A binder for ribosomal protein uL23 of Picrophilus torridus faced a mixed chemical problem. The site combined nonpolar side chains, charges of both signs and exposed backbone near the C-terminus, so covering its greasy parts risked stripping water from polar groups that would then need new partners.

Target: MDYIISPIVTEKTTLMMEKENKITFLVNRKATKEAIKNEVEARFNVKVAKVNMMIAKNGKKAIVTLAKDFSAEEVGGRMGIF

Starting antibody Fv: VH: QVQLQESGPGLVKPSETLSLTCAVSGYSSIGDYSWGWIRQPPGKGLEWIGSINQIGRTKYNPSLKSRVTISVDTSKNQFSLKLSSVTAADTAVYYCAGLDILYTSFLNWGQGTLVTVSS VL: QSVLTQPPSVSAAPGQKVTISCSGSSSSTGYGFLSWYQQLPGTAPKRLIYDNGKRDSGIPDRFSGSKSGTSATLGITGLQTGDEADYYCGTILSPTLFVFGGGTKLEIK

Folding the sequences together gives this model.
Amino acid sequence: MDYIISPIVTEKTTLMMEKENKITFLVNRKATKEAIKNEVEARFNVKVAKVNMMIAKNGKKAIVTLAKDFSAEEVGGRMGIF
Amino acid sequence: QVQLQESGPGLVKPSETLSLTCAVSGYSSIGDYSWGWIRQPPGKGLEWIGSINQIGRTKYNPSLKSRVTISVDTSKNQFSLKLSSVTAADTAVYYCAGLDILYTSFLNWGQGTLVTVSS
Amino acid sequence: QSVLTQPPSVSAAPGQKVTISCSGSSSSTGYGFLSWYQQLPGTAPKRLIYDNGKRDSGIPDRFSGSKSGTSATLGITGLQTGDEADYYCGTILSPTLFVFGGGTKLEIK
Repeated sequence: MDYIISPIVTEKTTLMMEKENKITFLVNRKATKEAIKNEVEARFNVKVAKVNMMIAKNGKKAIVTLAKDFSAEEVGGRMGIF
Repeated sequence: QVQLQESGPGLVKPSETLSLTCAVSGYSSIGDYSWGWIRQPPGKGLEWIGSINQIGRTKYNPSLKSRVTISVDTSKNQFSLKLSSVTAADTAVYYCAGLDILYTSFLNWGQGTLVTVSS
Repeated sequence: QSVLTQPPSVSAAPGQKVTISCSGSSSSTGYGFLSWYQQLPGTAPKRLIYDNGKRDSGIPDRFSGSKSGTSATLGITGLQTGDEADYYCGTILSPTLFVFGGGTKLEIK
């Protein structure tokens, strides 16, 4: 099941990706932290250290922190973020 | 309902700058999306030229990088391509396209415009 | 030549099936997600398949995509004369480089 709708790309989220090893996604309202962790790990072949969820104007968003050995910048490069 | 339309001169002289604009309709602000340019020489395959993301960062095909500028004008809902110092090898159909960033692919395409480089 | 290799052409009769391959090196084709595009004569390309094998809205299920290792395949069953087109694979090879395959002309005879 696909809970991730799209990456959220702003100057703030890009800085978080570069400085804090985090990627921000717009996600389905029914998404749980565990569902997002599993989808990110499976889609990008990485390990997720943490998922923070919050409500945004246009839906639910997830801030995904990758484990130390994995790079959010590298994952962003595999998407069209860069 | 996103629609893209290329515009610009169909004929450009060698050594001059090729300049194209893509008008986008169906979005209130194109600055929230990523855009790209692709070209196709007559009878040949597709070549990615470059892309620009939501915060104005660009990526260019290394074979063209020194000659390419892509920019966005959010006030006009347009993005543009400039390719400097053109030669006959730059004769192609030029497409603008919208990037589907989660899947790293081009979803929305303009109809294309032929640019001929000739004296 | 493109770093993504496709056969220059394939042909088959209406109702038959074909496969179109897209091959690259292990490091290049494993980096990003792969998409397929159809270009009907005289028209712009149109995305058929994304995320290695997902169909775009409105694409019939006789179109399929798969990817294994450094190779991807577009399958088309129940061929119709309207399927005659050029087909391109595309993927990101590195953070700064997107490429298309060389293209495959499908002829329906």

All structures were computed, and each effect reflects a prediction model's score for the interface, not a measurement. Binder residues are marked HC (heavy chain) or LC (light chain) and numbered sequentially along each chain; unmarked residues belong to the target. Each variant was compared with the template, the best design up to that point.

The first variant combined HC S34→Y, HC L99→Y and HC L102→W, and was predicted to be neutral. The tryptophan exchanged P7 for F25, R43, F44 and M79, while the tyrosines reached I81 and the M79 backbone. However, the salt bridge from HC R57 to E18 and a backbone hydrogen bond to G80 disappeared, perhaps cancelling these gains. The starting design remained the template.

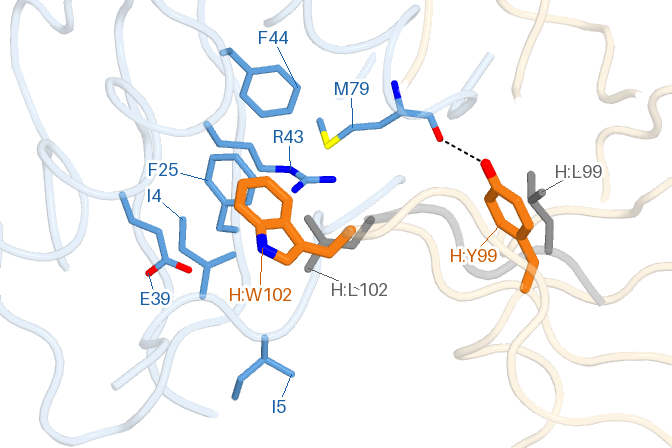
HC L102→W and HC L99→Y, with old side chains gray, new ones orange, and target residues including I4, F25, R43, F44 and M79 blue. In every panel, a dashed line is a polar contact in that particular model; the text counts only contacts that most of the models share.

With HC R57→A, HC L99→D and LC I92→T, predicted affinity was far lower. The complex could not be modelled reliably, leaving the new contacts unknown. Removing the partner of E18 and putting a carboxylate where leucine had covered G80 were both plausible costs.

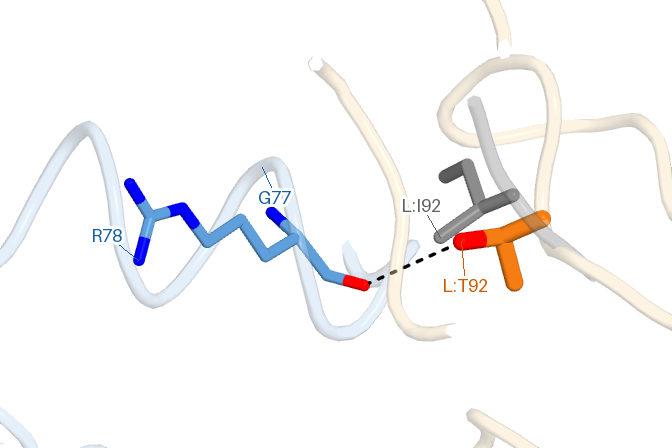
LC I92→T beside target G77 and R78.

HC I101→L with LC T96→G was predicted to strengthen binding. The leucine kept P7 and G80 and added I81, although the backbone hydrogen bond to G80 was lost. The glycine only grazed the target, but HC N53 and HC R57 now lay against F82, and HC N53 hydrogen-bonded to its backbone. A better-seated C-terminus may explain the gain. Both replacements entered the template.

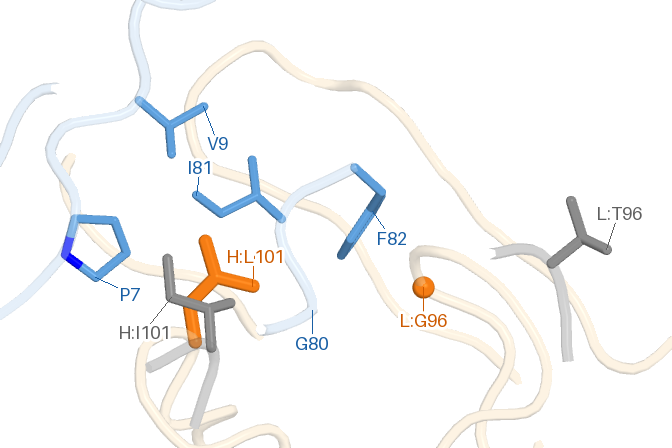
HC I101→L and LC T96→G with target P7, V9, G80, I81 and F82.

The variant bearing LC F33→E and LC G96→M was far inferior by the score. The phenylalanine had covered F44 and R78, whereas glutamate scarcely reached R43. Methionine met I81 and F82, but HC N53 lost its hold on F82. Either the missing ring or crowding at the C-terminus could have been responsible.

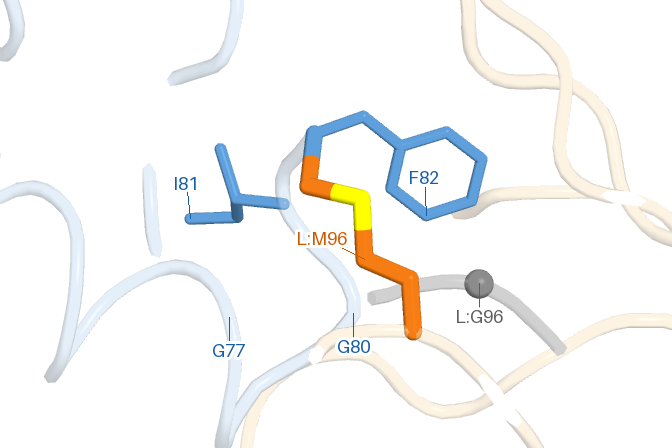
LC G96→M near target G77, G80, I81 and F82.

HC L99→I and LC P95→Y were together predicted to impair binding severely. The proline had rested on G77 and F82; tyrosine lay against E74 instead. Isoleucine made no consistent contact, and the HC N53 hydrogen bond to F82 disappeared, suggesting a looser grip on the target's tail.

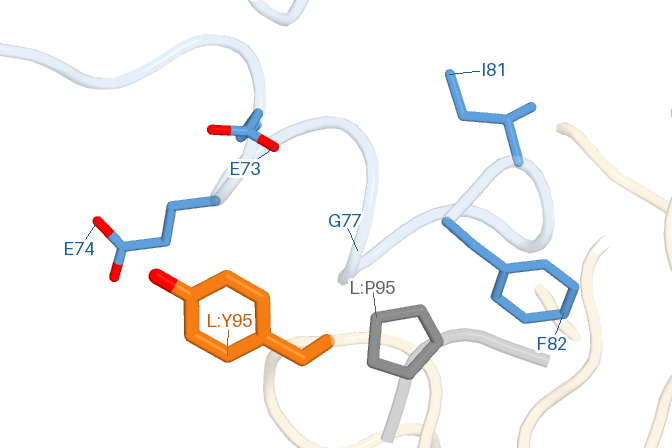
LC P95→Y with target E74, G77 and F82.

The combination of HC D32→S, HC Y103→T and HC T104→P was predicted to be beneficial. Proline kept the contact with M79 and added G80, and its ring may have stiffened CDR-H3 in a suitable shape. The new threonine only brushed R43, which tyrosine had covered, and HC position 32 made no lasting contact before or after. All three were carried forward, their separate contributions unresolved.

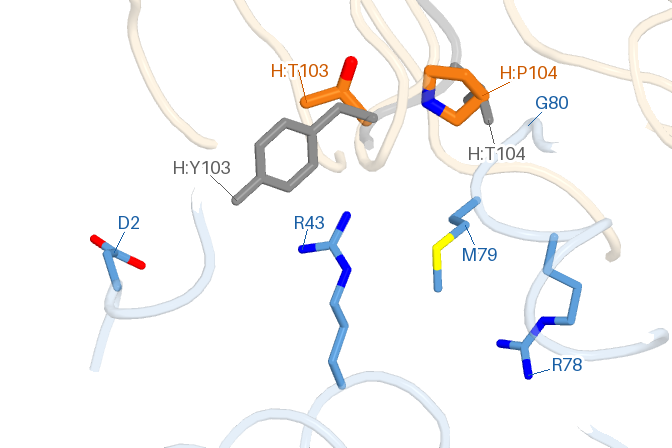
HC T104→P and HC Y103→T beside target R43, R78, M79 and G80.

After HC N53→D and HC Q54→W, predicted affinity was much lower. No dependable binding geometry emerged. Asparagine had bonded to the F82 backbone, and glutamine had lain against V9. Aspartate lacks the amide's hydrogen-bond donor and might have repelled the terminal carboxylate, while tryptophan may have been too bulky.

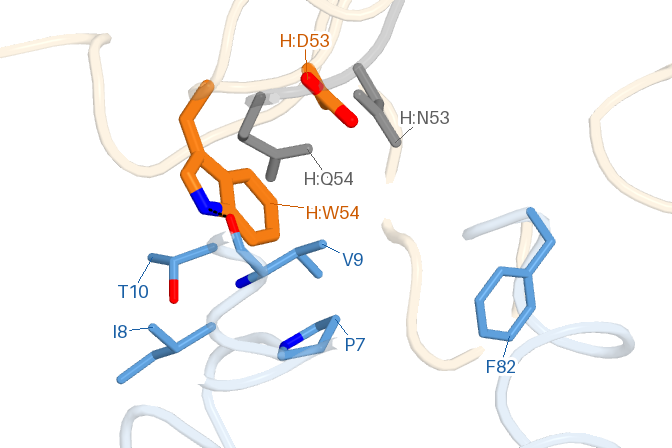
HC Q54→W and HC N53→D with target P7, V9, T10 and F82.

HC K59→I with LC P95→L was predicted to weaken binding. Isoleucine preserved the lysine's contact with F82, but leucine kept neither G77 nor F82, and HC R57 also slipped off F82. The contacts therefore pointed more toward loss of the proline.

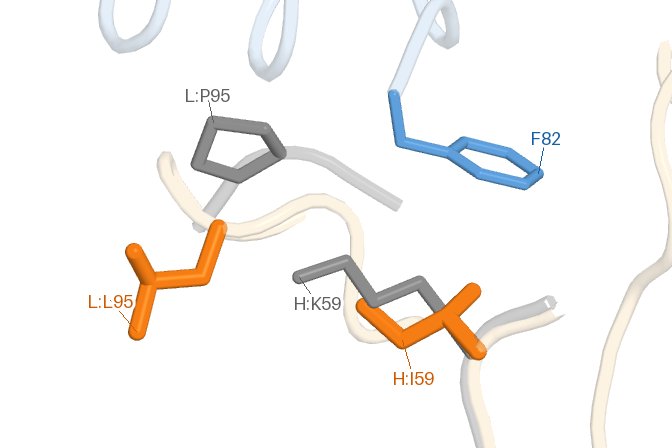
LC P95→L and HC K59→I near target F82, with the old binder overlaid on the new pose.

Pairing HC R57→I with LC F33→W gave a variant inferior by the score. Isoleucine still touched F82 but could not form the salt bridge with E18, and the HC N53 hydrogen bond moved from F82 to I81. Tryptophan added R78 to the ring's contacts with R43 and F44, apparently without compensating.

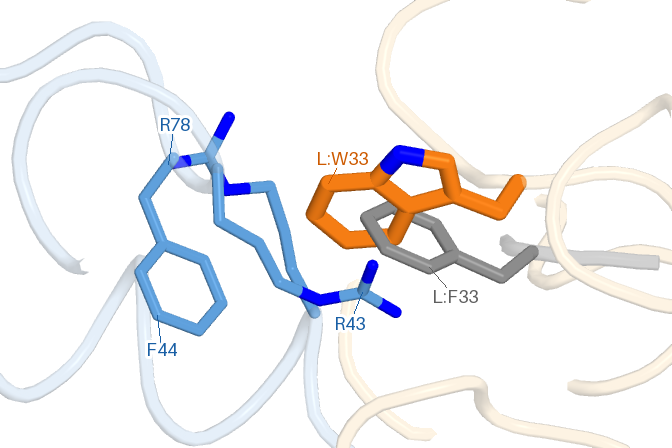
LC F33→W among target R43, F44 and R78.

HC I55→L plus HC L99→G was predicted to be strongly deleterious. The new leucine lay on V9 and T10 instead of T10 and E11, and glycine gave up a marginal contact with F82. These local shifts were modest, yet HC N53 released F82 and HC R57 released E18, suggesting that CDR-H2 had been displaced.

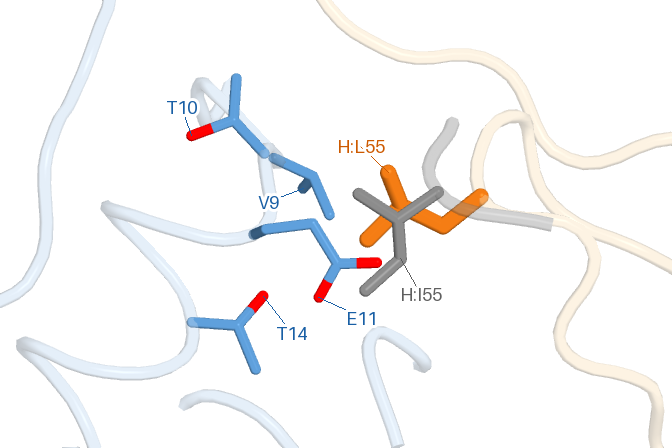
HC I55→L against target V9, T10, E11 and T14.

The replacements HC I55→F, LC F33→Y and LC I92→L were predicted to weaken binding greatly. The new phenylalanine added V9, but tyrosine only skimmed R43 and F44, and leucine lost the isoleucine's close fit against R78. Even conservative changes seemed able to loosen the light chain's fit, although a cost from the larger HC residue could not be excluded.

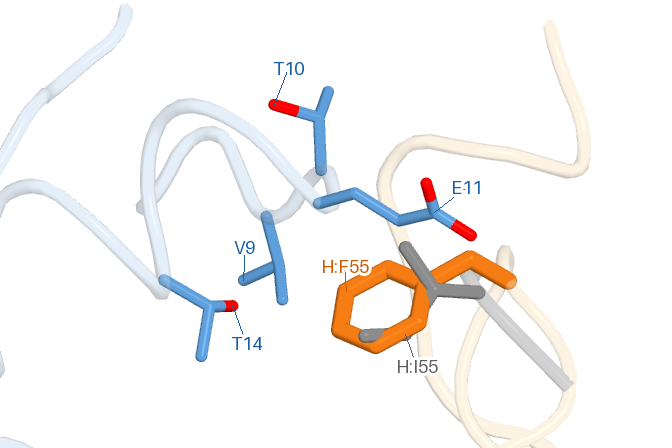
HC I55→F with target V9, T10, E11 and T14.

With HC S51→W and HC T103→G, predicted affinity was lower. Tryptophan made fuller contact with F82 than serine had, and glycine lost only a faint contact with M79. The contacts did not explain this result.

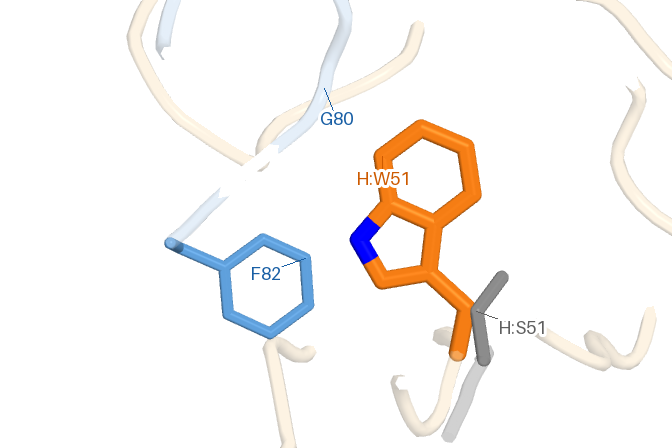
HC S51→W beside target G80 and F82.

HC I30→Y with LC S28→N was superior by the score. Tyrosine reached N58 from a position that had made no stable contact, and HC S34 settled against F82. Because LC position 28 stayed out of contact, the tyrosine was the likelier contributor, though it was not tested alone. Both joined the template.

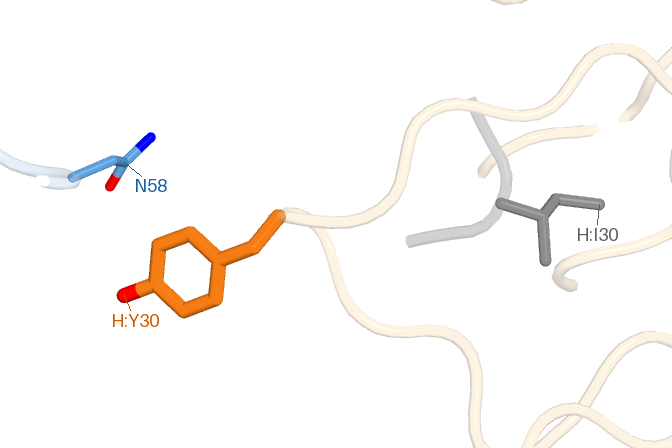
HC I30→Y near target N58, with the old binder overlaid on the new pose.

HC Q54→M and LC P95→K were predicted to impair binding. Neither new side chain held the target, so their predecessors' contacts with V9 and G77 were forfeited. HC N53 again switched from the F82 backbone to that of I81, and a new hydrogen bond from HC S34 to G80 seemingly did not offset the losses.

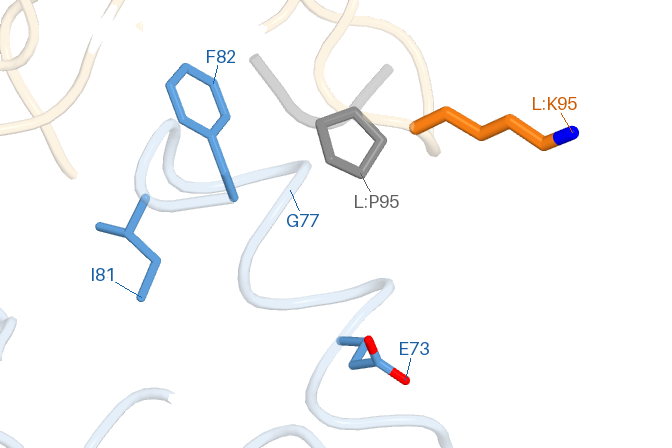
LC P95→K with target E73, G77, I81 and F82.

Combining HC T103→Y with LC P95→K made predicted affinity far lower. Tyrosine lay against R43, but the backbone hydrogen bond that threonine had made to it was gone, and lysine again left G77. Since the preceding variant shared the lysine, the steeper decline hinted that tyrosine suited this loop poorly.

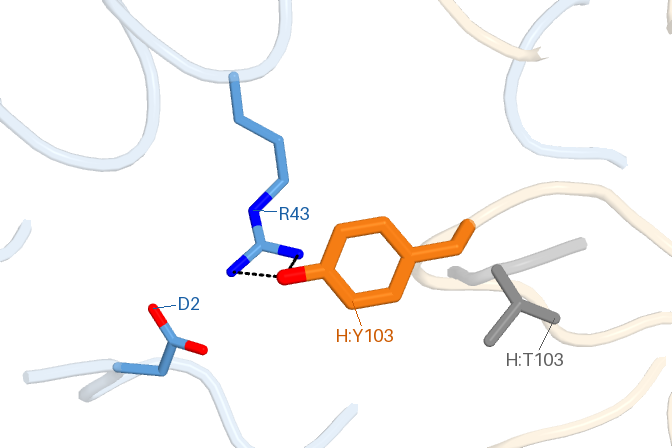
HC T103→Y beside target D2 and R43.

HC R57→L with HC T58→E was predicted to be highly deleterious. Leucine, like isoleucine earlier, retained F82 but lost E18, and HC N53 let go of F82. Glutamate found no steady partner. Removing a positive charge while adding a negative one probably matched the acidic E18 region badly.

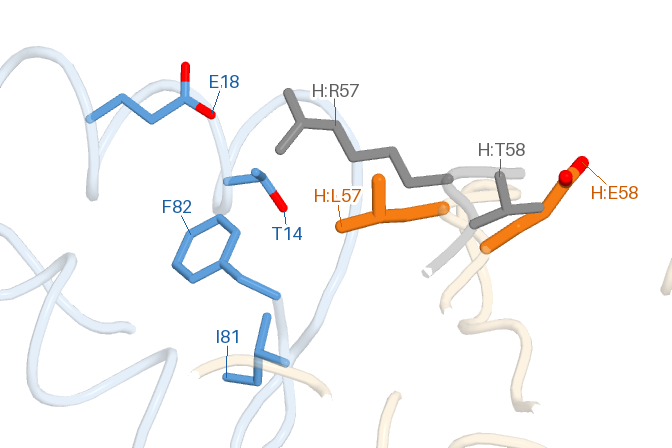
HC R57→L and HC T58→E with target T14, E18, I81 and F82.

The best design overall thus carried HC I30→Y, HC D32→S, HC I101→L, HC Y103→T, HC T104→P, LC S28→N and LC T96→G. Its interface was modelled with confidence, and its predicted affinity was far higher than that of the start.

Final design: VH: QVQLQESGPGLVKPSETLSLTCAVSGYSSYGSYSWGWIRQPPGKGLEWIGSINQIGRTKYNPSLKSRVTISVDTSKNQFSLKLSSVTAADTAVYYCAGLDLLTPSFLNWGQGTLVTVSS VL: QSVLTQPPSVSAAPGQKVTISCSGSSSNTGYGFLSWYQQLPGTAPKRLIYDNGKRDSGIPDRFSGSKSGTSATLGITGLQTGDEADYYCGTILSPGLFVFGGGTKLEIK

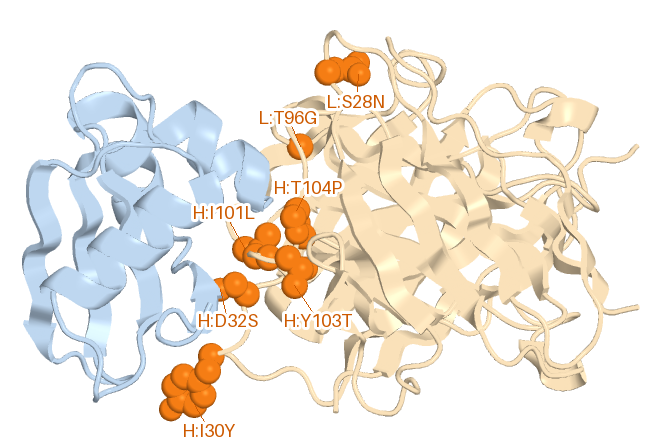
The final complex, with the target pale blue, the binder pale orange and side chains differing from the start as orange spheres.

The predictions favored a binder that cradled the target's C-terminal F82 among HC S34, HC N53, HC R57 and HC K59, with the amide of HC N53 bonding to its backbone. Every variant that lost this bond was inferior by the score. Arginine suited HC position 57 because it could both touch F82 and pair with E18, while HC Q54 and HC I55 covered V9, T10, E11 and T14. In CDR-H3, the favored pattern was nonpolar HC L101, HC L102 and HC P104 over P7, I4, M79 and G80, with a compact HC T103 and backbone hydrogen bonds to R43. LC D51 supplied the countercharge to R43. Rings completed the interface: LC F33 on R43 and F44, LC Y31 and LC P95 on G77, and HC Y30 on N58.

The predictions disfavored variants that replaced LC P95, LC F33, HC I55 or HC R57, or introduced acidic residues around the target's tail, although each such change came with others. Nor did extra bulk reliably help, since larger side chains often gained contacts while hydrogen bonds or salt bridges elsewhere were lost.